Designing a nanobody against a primosomal protein N domain

An arginine, with its long arm and positively charged tip, stands on a helix of the target, a primosomal protein N C-terminal domain-containing protein from an Acidobacteriota bacterium. Nearby lie a histidine, two aspartates and a strand with an accessible edge. All structures and binding effects described here are computed, and none is measured.

Target sequence: MHYPPSTALANVIAQHAKLEEAARVATEIGKFLERLDAPEQRIKVLGPTPAPLARIEGRYRIQFLLKSISRARLHEVLRRLADECDRQGIPPQSVMIDMDPVSIM

Starting nanobody: QVQLVESGGGLVQVGGSLRLSCVVSGSISDLNYIGWYRQAPGKRREMVADILHGGFKIYAGSVKGRFTISRDNAKKTSYLQMNNVKPEDTGVYYCRLNLERDYWGQGTQVTVSS

Predicted complex (target, then binder):
Amino acid sequence: MHYPPSTALANVIAQHAKLEEAARVATEIGKFLERLDAPEQRIKVLGPTPAPLARIEGRYRIQFLLKSISRARLHEVLRRLADECDRQGIPPQSVMIDMDPVSIM
Amino acid sequence: QVQLVESGGGLVQVGGSLRLSCVVSGSISDLNYIGWYRQAPGKRREMVADILHGGFKIYAGSVKGRFTISRDNAKKTSYLQMNNVKPEDTGVYYCRLNLERDYWGQGTQVTVSS
């Protein structure tokens, strides 16, 4: 019953009241994630796409979905993403990160 | 040496609120990478909320919109504000500080009753 290994999922959303700013944030996130395209990271990246609720409370939202068989590795990647966002001057309210290990679809 | 002590746990009614605190002692300048985890009976320990560098936050989907993680670096304290609690929130809550290694507190029990 323990086949296959558990899969971890992270929802990363760039958001801002102005579309161009949401897109700028998403671009920076995308650049970082592109640099993770190394076999040893074993992180699958989907997106960017408009979030299912592309606009909530006057904010534009652009979604990335990160998938890994290693929860620890996914968490480490999210730490590095936060480091890069901080270095780029992106405020924390512009990036929402949601761990949902129940849904893989 | 770094030590973490949780407090604020107890009995809370469904729909109620509770605030947990984690005081960190030892030689440490800020609380980057501090988080809250929980373990219900018969279940694995799971992440509830994390604060990352720059103040970016991660929440488990099961608590998003109901729980808020925060920190006060001056007091070397992290808080977990638990609102609209549900029976499935019952468990032992641990704070975690991820530095050169993981530091864990001893945990504080939260019991949600109807």

Numbering runs sequentially along each chain, without an antibody scheme. At the start, the binder's Tyr33 in CDR1 lies against that arginine, target Arg79. In CDR2, binder Phe56 covers a patch between target Ala82 and Val95, while Ile58 and Tyr59 follow the target strand at Ile97 and Met99. Each trial changes the parent sequence, meaning the best design so far.

Q: What do H53S and Y59G do in CDR2?

A: The modelled interaction gets stronger, and both changes are kept. Binder His53 lay against target Asp83 and Asp86, hydrogen-bonding to the latter, whereas Ser53 only grazes Asp86. Gly59 retains the backbone hydrogen bonds to target Ile97 and Met99, which need no side chain. These contacts do not explain the gain.

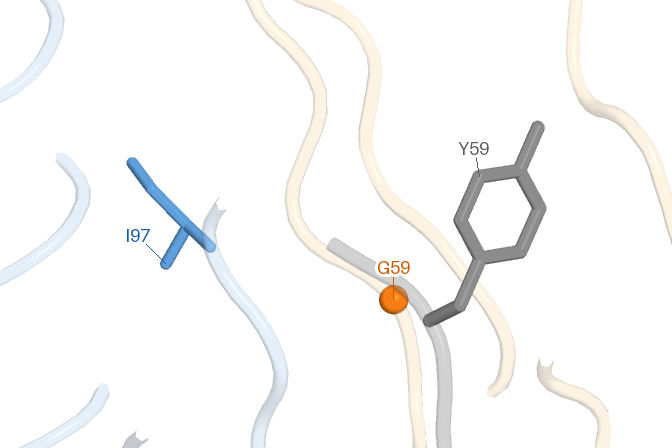
Y59G beside target Ile97, with the old side chain gray, the new orange and the target blue, as in all close-ups. Each close-up shows one of several predicted models, with close polar atoms joined by dashes; the description keeps to bonds found in a majority of the models.

Q: What if F56Y adds a hydroxyl to the CDR2 ring?

A: The design ranks worse and is dropped. Tyr56 hydrogen-bonds to the backbone of target Cys85 and Ile90, but loses phenylalanine's packing against Ile90. Binder Arg44 also nears target Arg71, a like charge. Here the new bonds apparently fail to cover the costs.

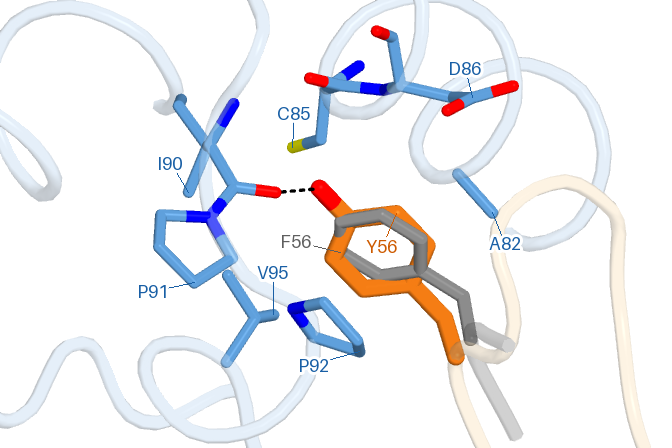
F56Y among target Ala82, Cys85, Asp86, Ile90 and Val95.

Q: How do L52I and S53L fare in CDR2?

A: They rank far worse, and the complex cannot be modelled reliably. In the parent, binder Leu52 rests against target Arg79 and Ala82. Isoleucine's earlier branch may fit poorly there, or Leu53 may sit badly near target Asp86.

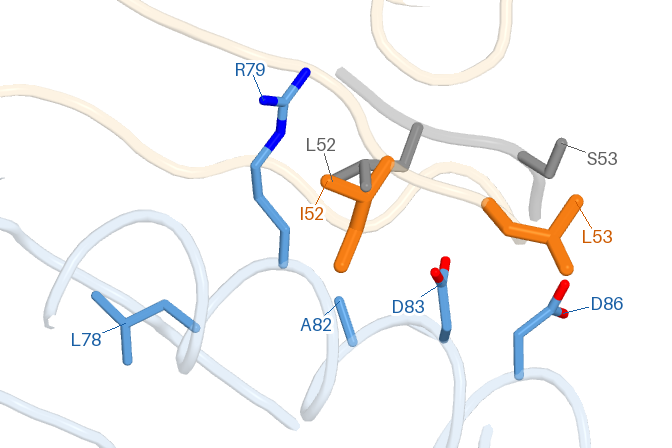
L52I and S53L overlaid on the parent's pose, near target Arg79, Ala82 and Asp86.

Q: What comes of Y33E in CDR1?

A: It is predicted to be advantageous and joins the parent sequence. Tyrosine touched target Arg79 and Asp83, hydrogen-bonding to the aspartate. Glutamate still lies along Arg79, but now forms a salt bridge with it and a hydrogen bond to target His75. Matching the arginine's charge is the likely benefit.

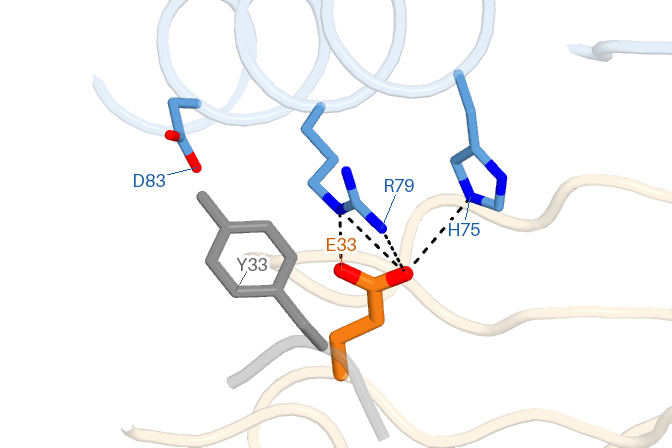
Y33E with target His75, Arg79 and Asp83.

Q: What about D50N with F56S, both in CDR2?

A: The pair ranks far worse, leaving no dependable binding model. Binder Asp50 hydrogen-bonded to target His75, and asparagine removes its charge. The likelier problem is Ser56, too small to cover the largely nonpolar patch that phenylalanine occupied.

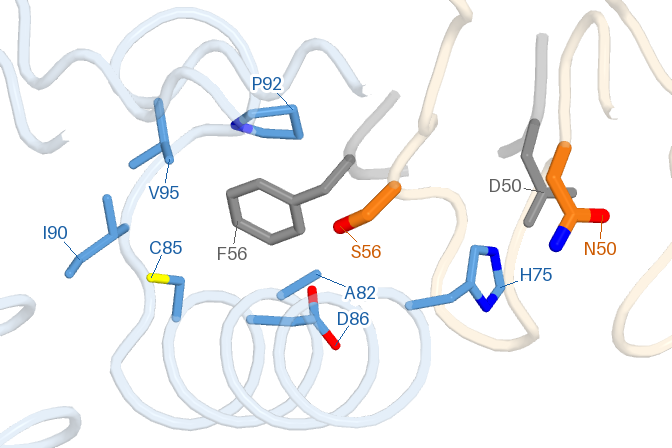
D50N and F56S with target His75, Ala82, Cys85, Pro92 and Val95.

Q: And D50Q alone?

A: The modelled interaction gets weaker, so Asp50 stays. Gln50 keeps the hydrogen bond to target His75, but binder Glu33 loses its own bond to that histidine. The longer side chain may disturb its neighbour, outweighing small packing gains elsewhere.

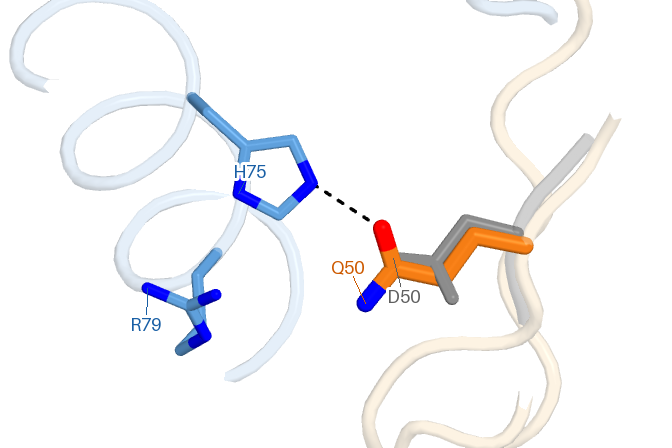
D50Q near target His75 and Arg79.

Q: What happens when D50N accompanies G55F in CDR2?

A: This is predicted to be very damaging, and the binder's placement becomes uncertain. Binder Gly55 only brushed target Pro92. A large ring could crowd that spot or strain a turn that needs glycine, though the change beside target His75 is not tested separately.

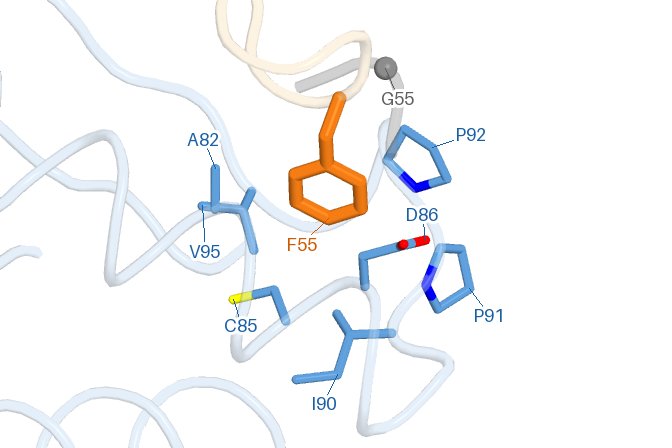
G55F near target Asp86, Ile90, Pro91 and Pro92.

Q: How about G55A in CDR2 with R96S in CDR3?

A: The variant ranks far worse, with no trustworthy pose. Serine removes binder Arg96's like charge near target Arg79, which should help, but also removes bulk. That loss may be responsible, or even a methyl group at binder position 55 may be too much.

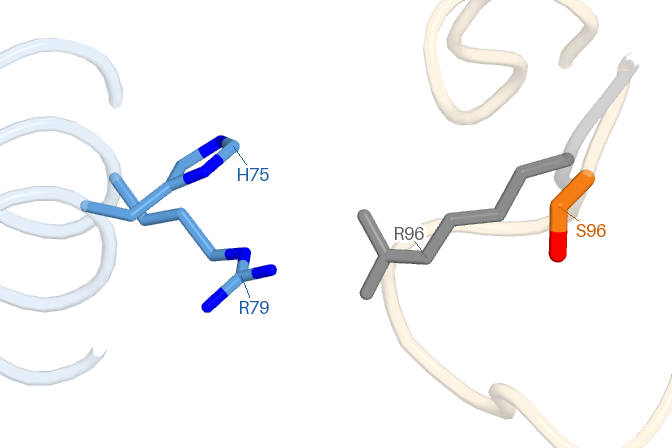
R96S overlaid on the parent's pose, near target His75 and Arg79.

Q: What do E33Y, S53A and K57T do across CDR1 and CDR2?

A: The modelled interaction gets much weaker. Tyr33 regains its hydrogen bond to target Asp83 but gives up the Arg79 salt bridge and the His75 bond. Ala53 cannot make the hydrogen bond to Asp83 that serine forms in this parent, while Thr57, like lysine, just skims target Ile97. The lost polar contacts probably dominate.

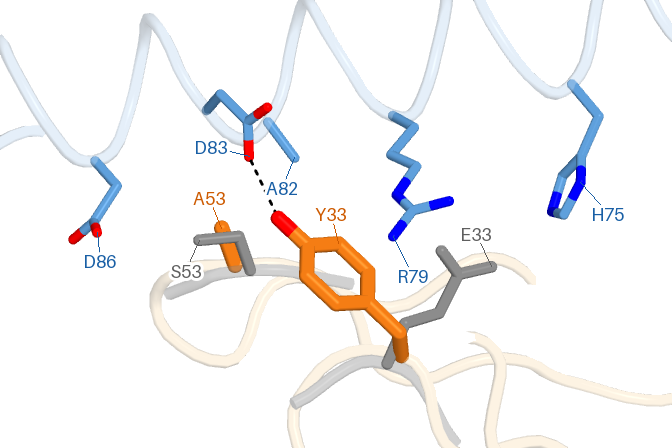
E33Y and S53A with target His75, Arg79 and Asp83.

Q: What is the effect of S53Y and G59T?

A: They are predicted to be tolerated, with no real change, and the parent stands. Tyr53 trades serine's bond to target Asp83 for glancing contacts along the helix, so that bond seems dispensable. Thr59 preserves the backbone pairing with target Ile97 and Met99.

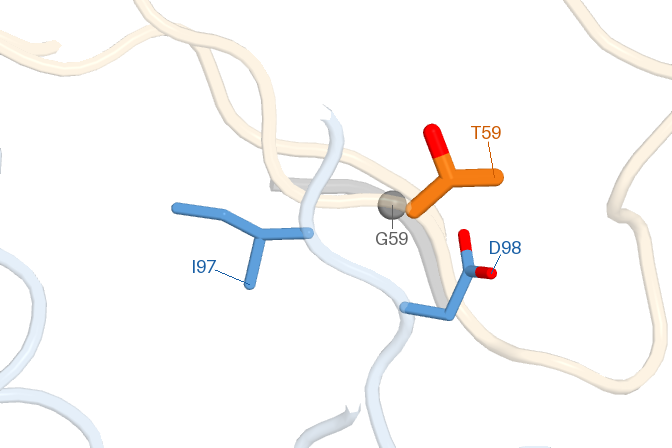
G59T beside target Ile97 and Asp98.

Q: Where do L52P, S53D and G59S lead?

A: They rank far worse. Pro52 still meets target Arg79 and Ala82, and Ser59 keeps the strand pairing. However, Asp53 puts a negative charge near target Asp83 and Asp86, and binder Glu33 loses its bond to target His75. Repulsion, or a loop distorted by proline, could account for the drop.

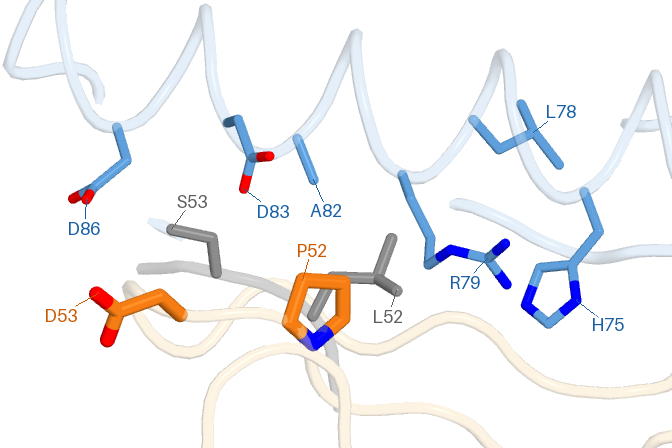
L52P and S53D near target Arg79, Ala82, Asp83 and Asp86.

Q: What follows from E33K and F56G?

A: The prediction is severely damaging, and no credible complex emerges. Lysine brings a positive charge to where glutamate paired with target Arg79, and glycine strips the ring from the patch around target Cys85 and Val95. Either might be enough.

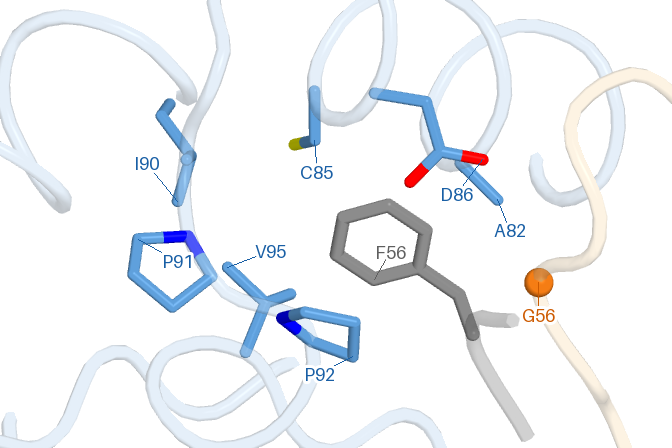
F56G among target Ala82, Cys85, Pro92 and Val95.

Q: What if E33Y and G59Y restore two starting tyrosines?

A: The design ranks worse. Tyr33 again swaps the target Arg79 salt bridge and His75 bond for a bond to Asp83. Tyr59 keeps its backbone bond to target Met99 but not to Ile97. A new hydrogen bond from binder Ser53 to target Asp86 apparently does not compensate.

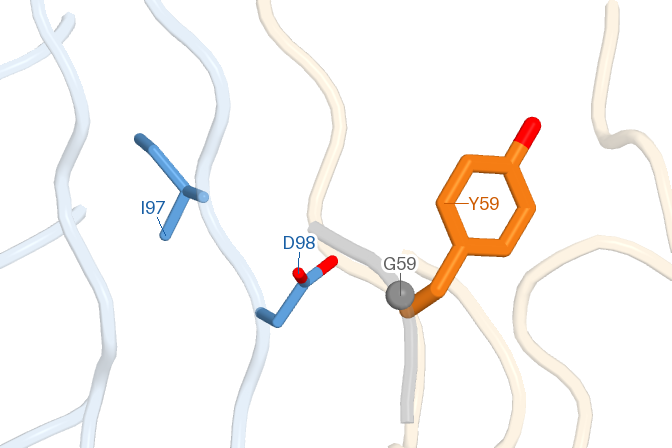
G59Y beside target Ile97 and Asp98.

Q: How do D50N, F56Y and R96Y work together?

A: The modelled interaction gets stronger, and all three enter the parent sequence. Tyr96 replaces a like charge near target Arg79 with a hydrogen bond to it. Tyr56 bonds to the backbone of target Cys85, Asp86 and Ile90, and binder Lys57 gains a backbone bond to target Ile97. Asn50 has only marginal contact with target His75.

Since F56Y alone ranked worse in an earlier parent, relief of the repulsion at Arg79 is an appealing explanation, but no trial isolates it. The result also shows that Asn50 can be accommodated.

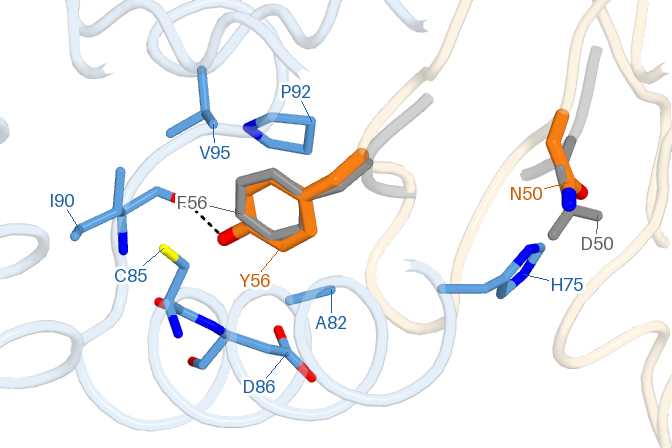
F56Y and D50N with target His75, Cys85, Asp86 and Ile90.

Q: What do E33A, G54I and Y56D bring?

A: They rank far worse, and the model finds no convincing arrangement. Alanine cannot form the salt bridge to target Arg79. Isoleucine adds bulk where binder Gly54 skirted target Asp86 and Pro92, and aspartate replaces a ring with a charge near Asp86. Any of these could contribute.

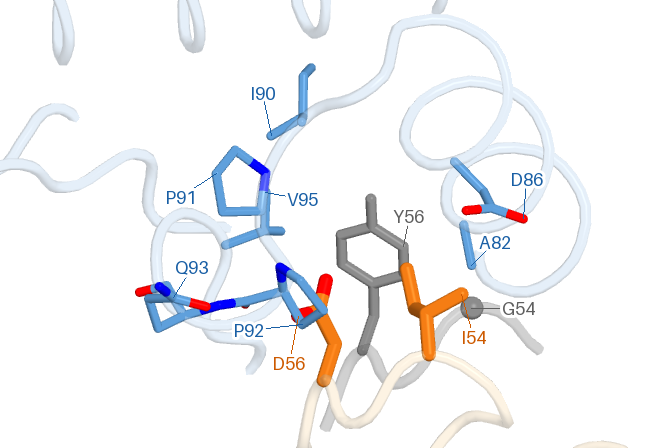
Y56D and G54I overlaid on the parent's pose, near target Asp86, Pro92 and Val95.

Q: What does I58L do in CDR2?

A: It ranks about the same, so Ile58 remains. Leucine keeps the contacts with target Ile97 and Met99 and also reaches Leu78, while binder Met47 regains contact with Met99. This hydrophobic surface seems to accept either shape.

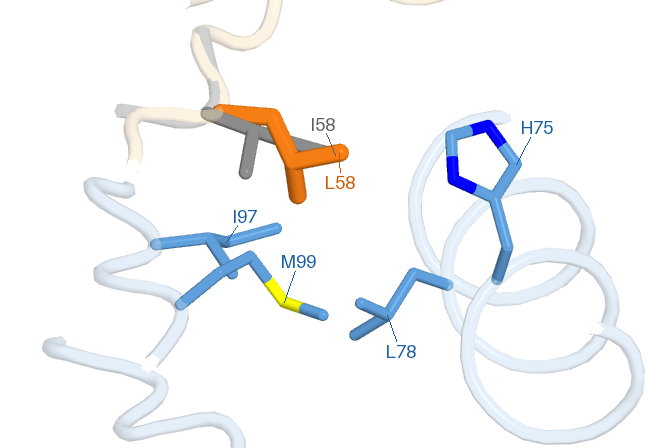
I58L with target Leu78, Ile97 and Met99.

Q: What about G54Y, G55W and Y96W?

A: They are predicted to be highly damaging, with no reliable docking. Large rings replace both CDR2 glycines near target Asp86 and Pro92, plausibly crowding or reshaping the turn. Trp96 also lacks the hydroxyl that tyrosine offers target Arg79.

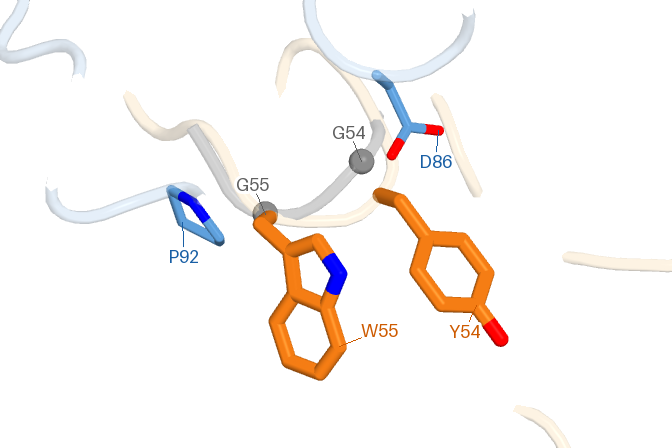
G54Y and G55W near target Asp86 and Pro92.

The best design overall carries Y33E, D50N, H53S, F56Y, Y59G and R96Y. It ranks far better than the start, and its interface is predicted with confidence.

Final nanobody: QVQLVESGGGLVQVGGSLRLSCVVSGSISDLNEIGWYRQAPGKRREMVANILSGGYKIGAGSVKGRFTISRDNAKKTSYLQMNNVKPEDTGVYYCYLNLERDYWGQGTQVTVSS

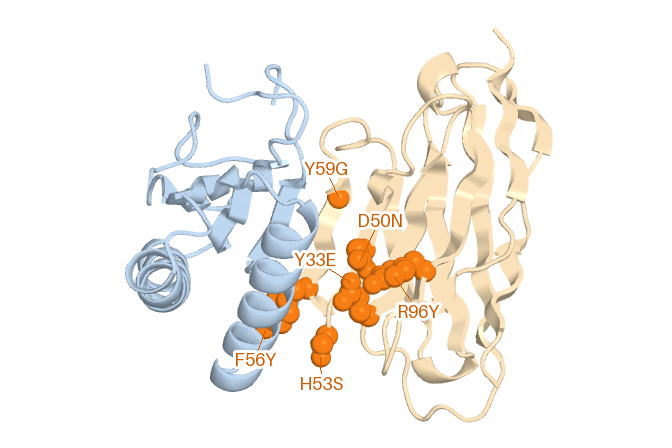
The whole final complex, with the target pale blue, the binder pale orange and side chains that differ from the start as orange spheres.

The predictions favor a binder that complements target Arg79, with glutamate at position 33, leucine at 52 and tyrosine at 96. They favor an aromatic ring at binder position 56 over target Ala82, Cys85, Pro92 and Val95, with tyrosine or phenylalanine preferred according to context. Along the target strand, binder positions 57, 59 and 61 supply backbone hydrogen bonds to Ile97 or Met99, isoleucine or leucine at 58 provides packing, and framework Lys64 forms a salt bridge with target Asp98.

The predictions disfavor glutamine at binder position 50. On evidence from combined changes only, they also argue against positive charge facing target Arg79, negative charge beside target Asp83 and Asp86, losing the binder's ring at 56, and replacing its Leu52, Gly54 or Gly55.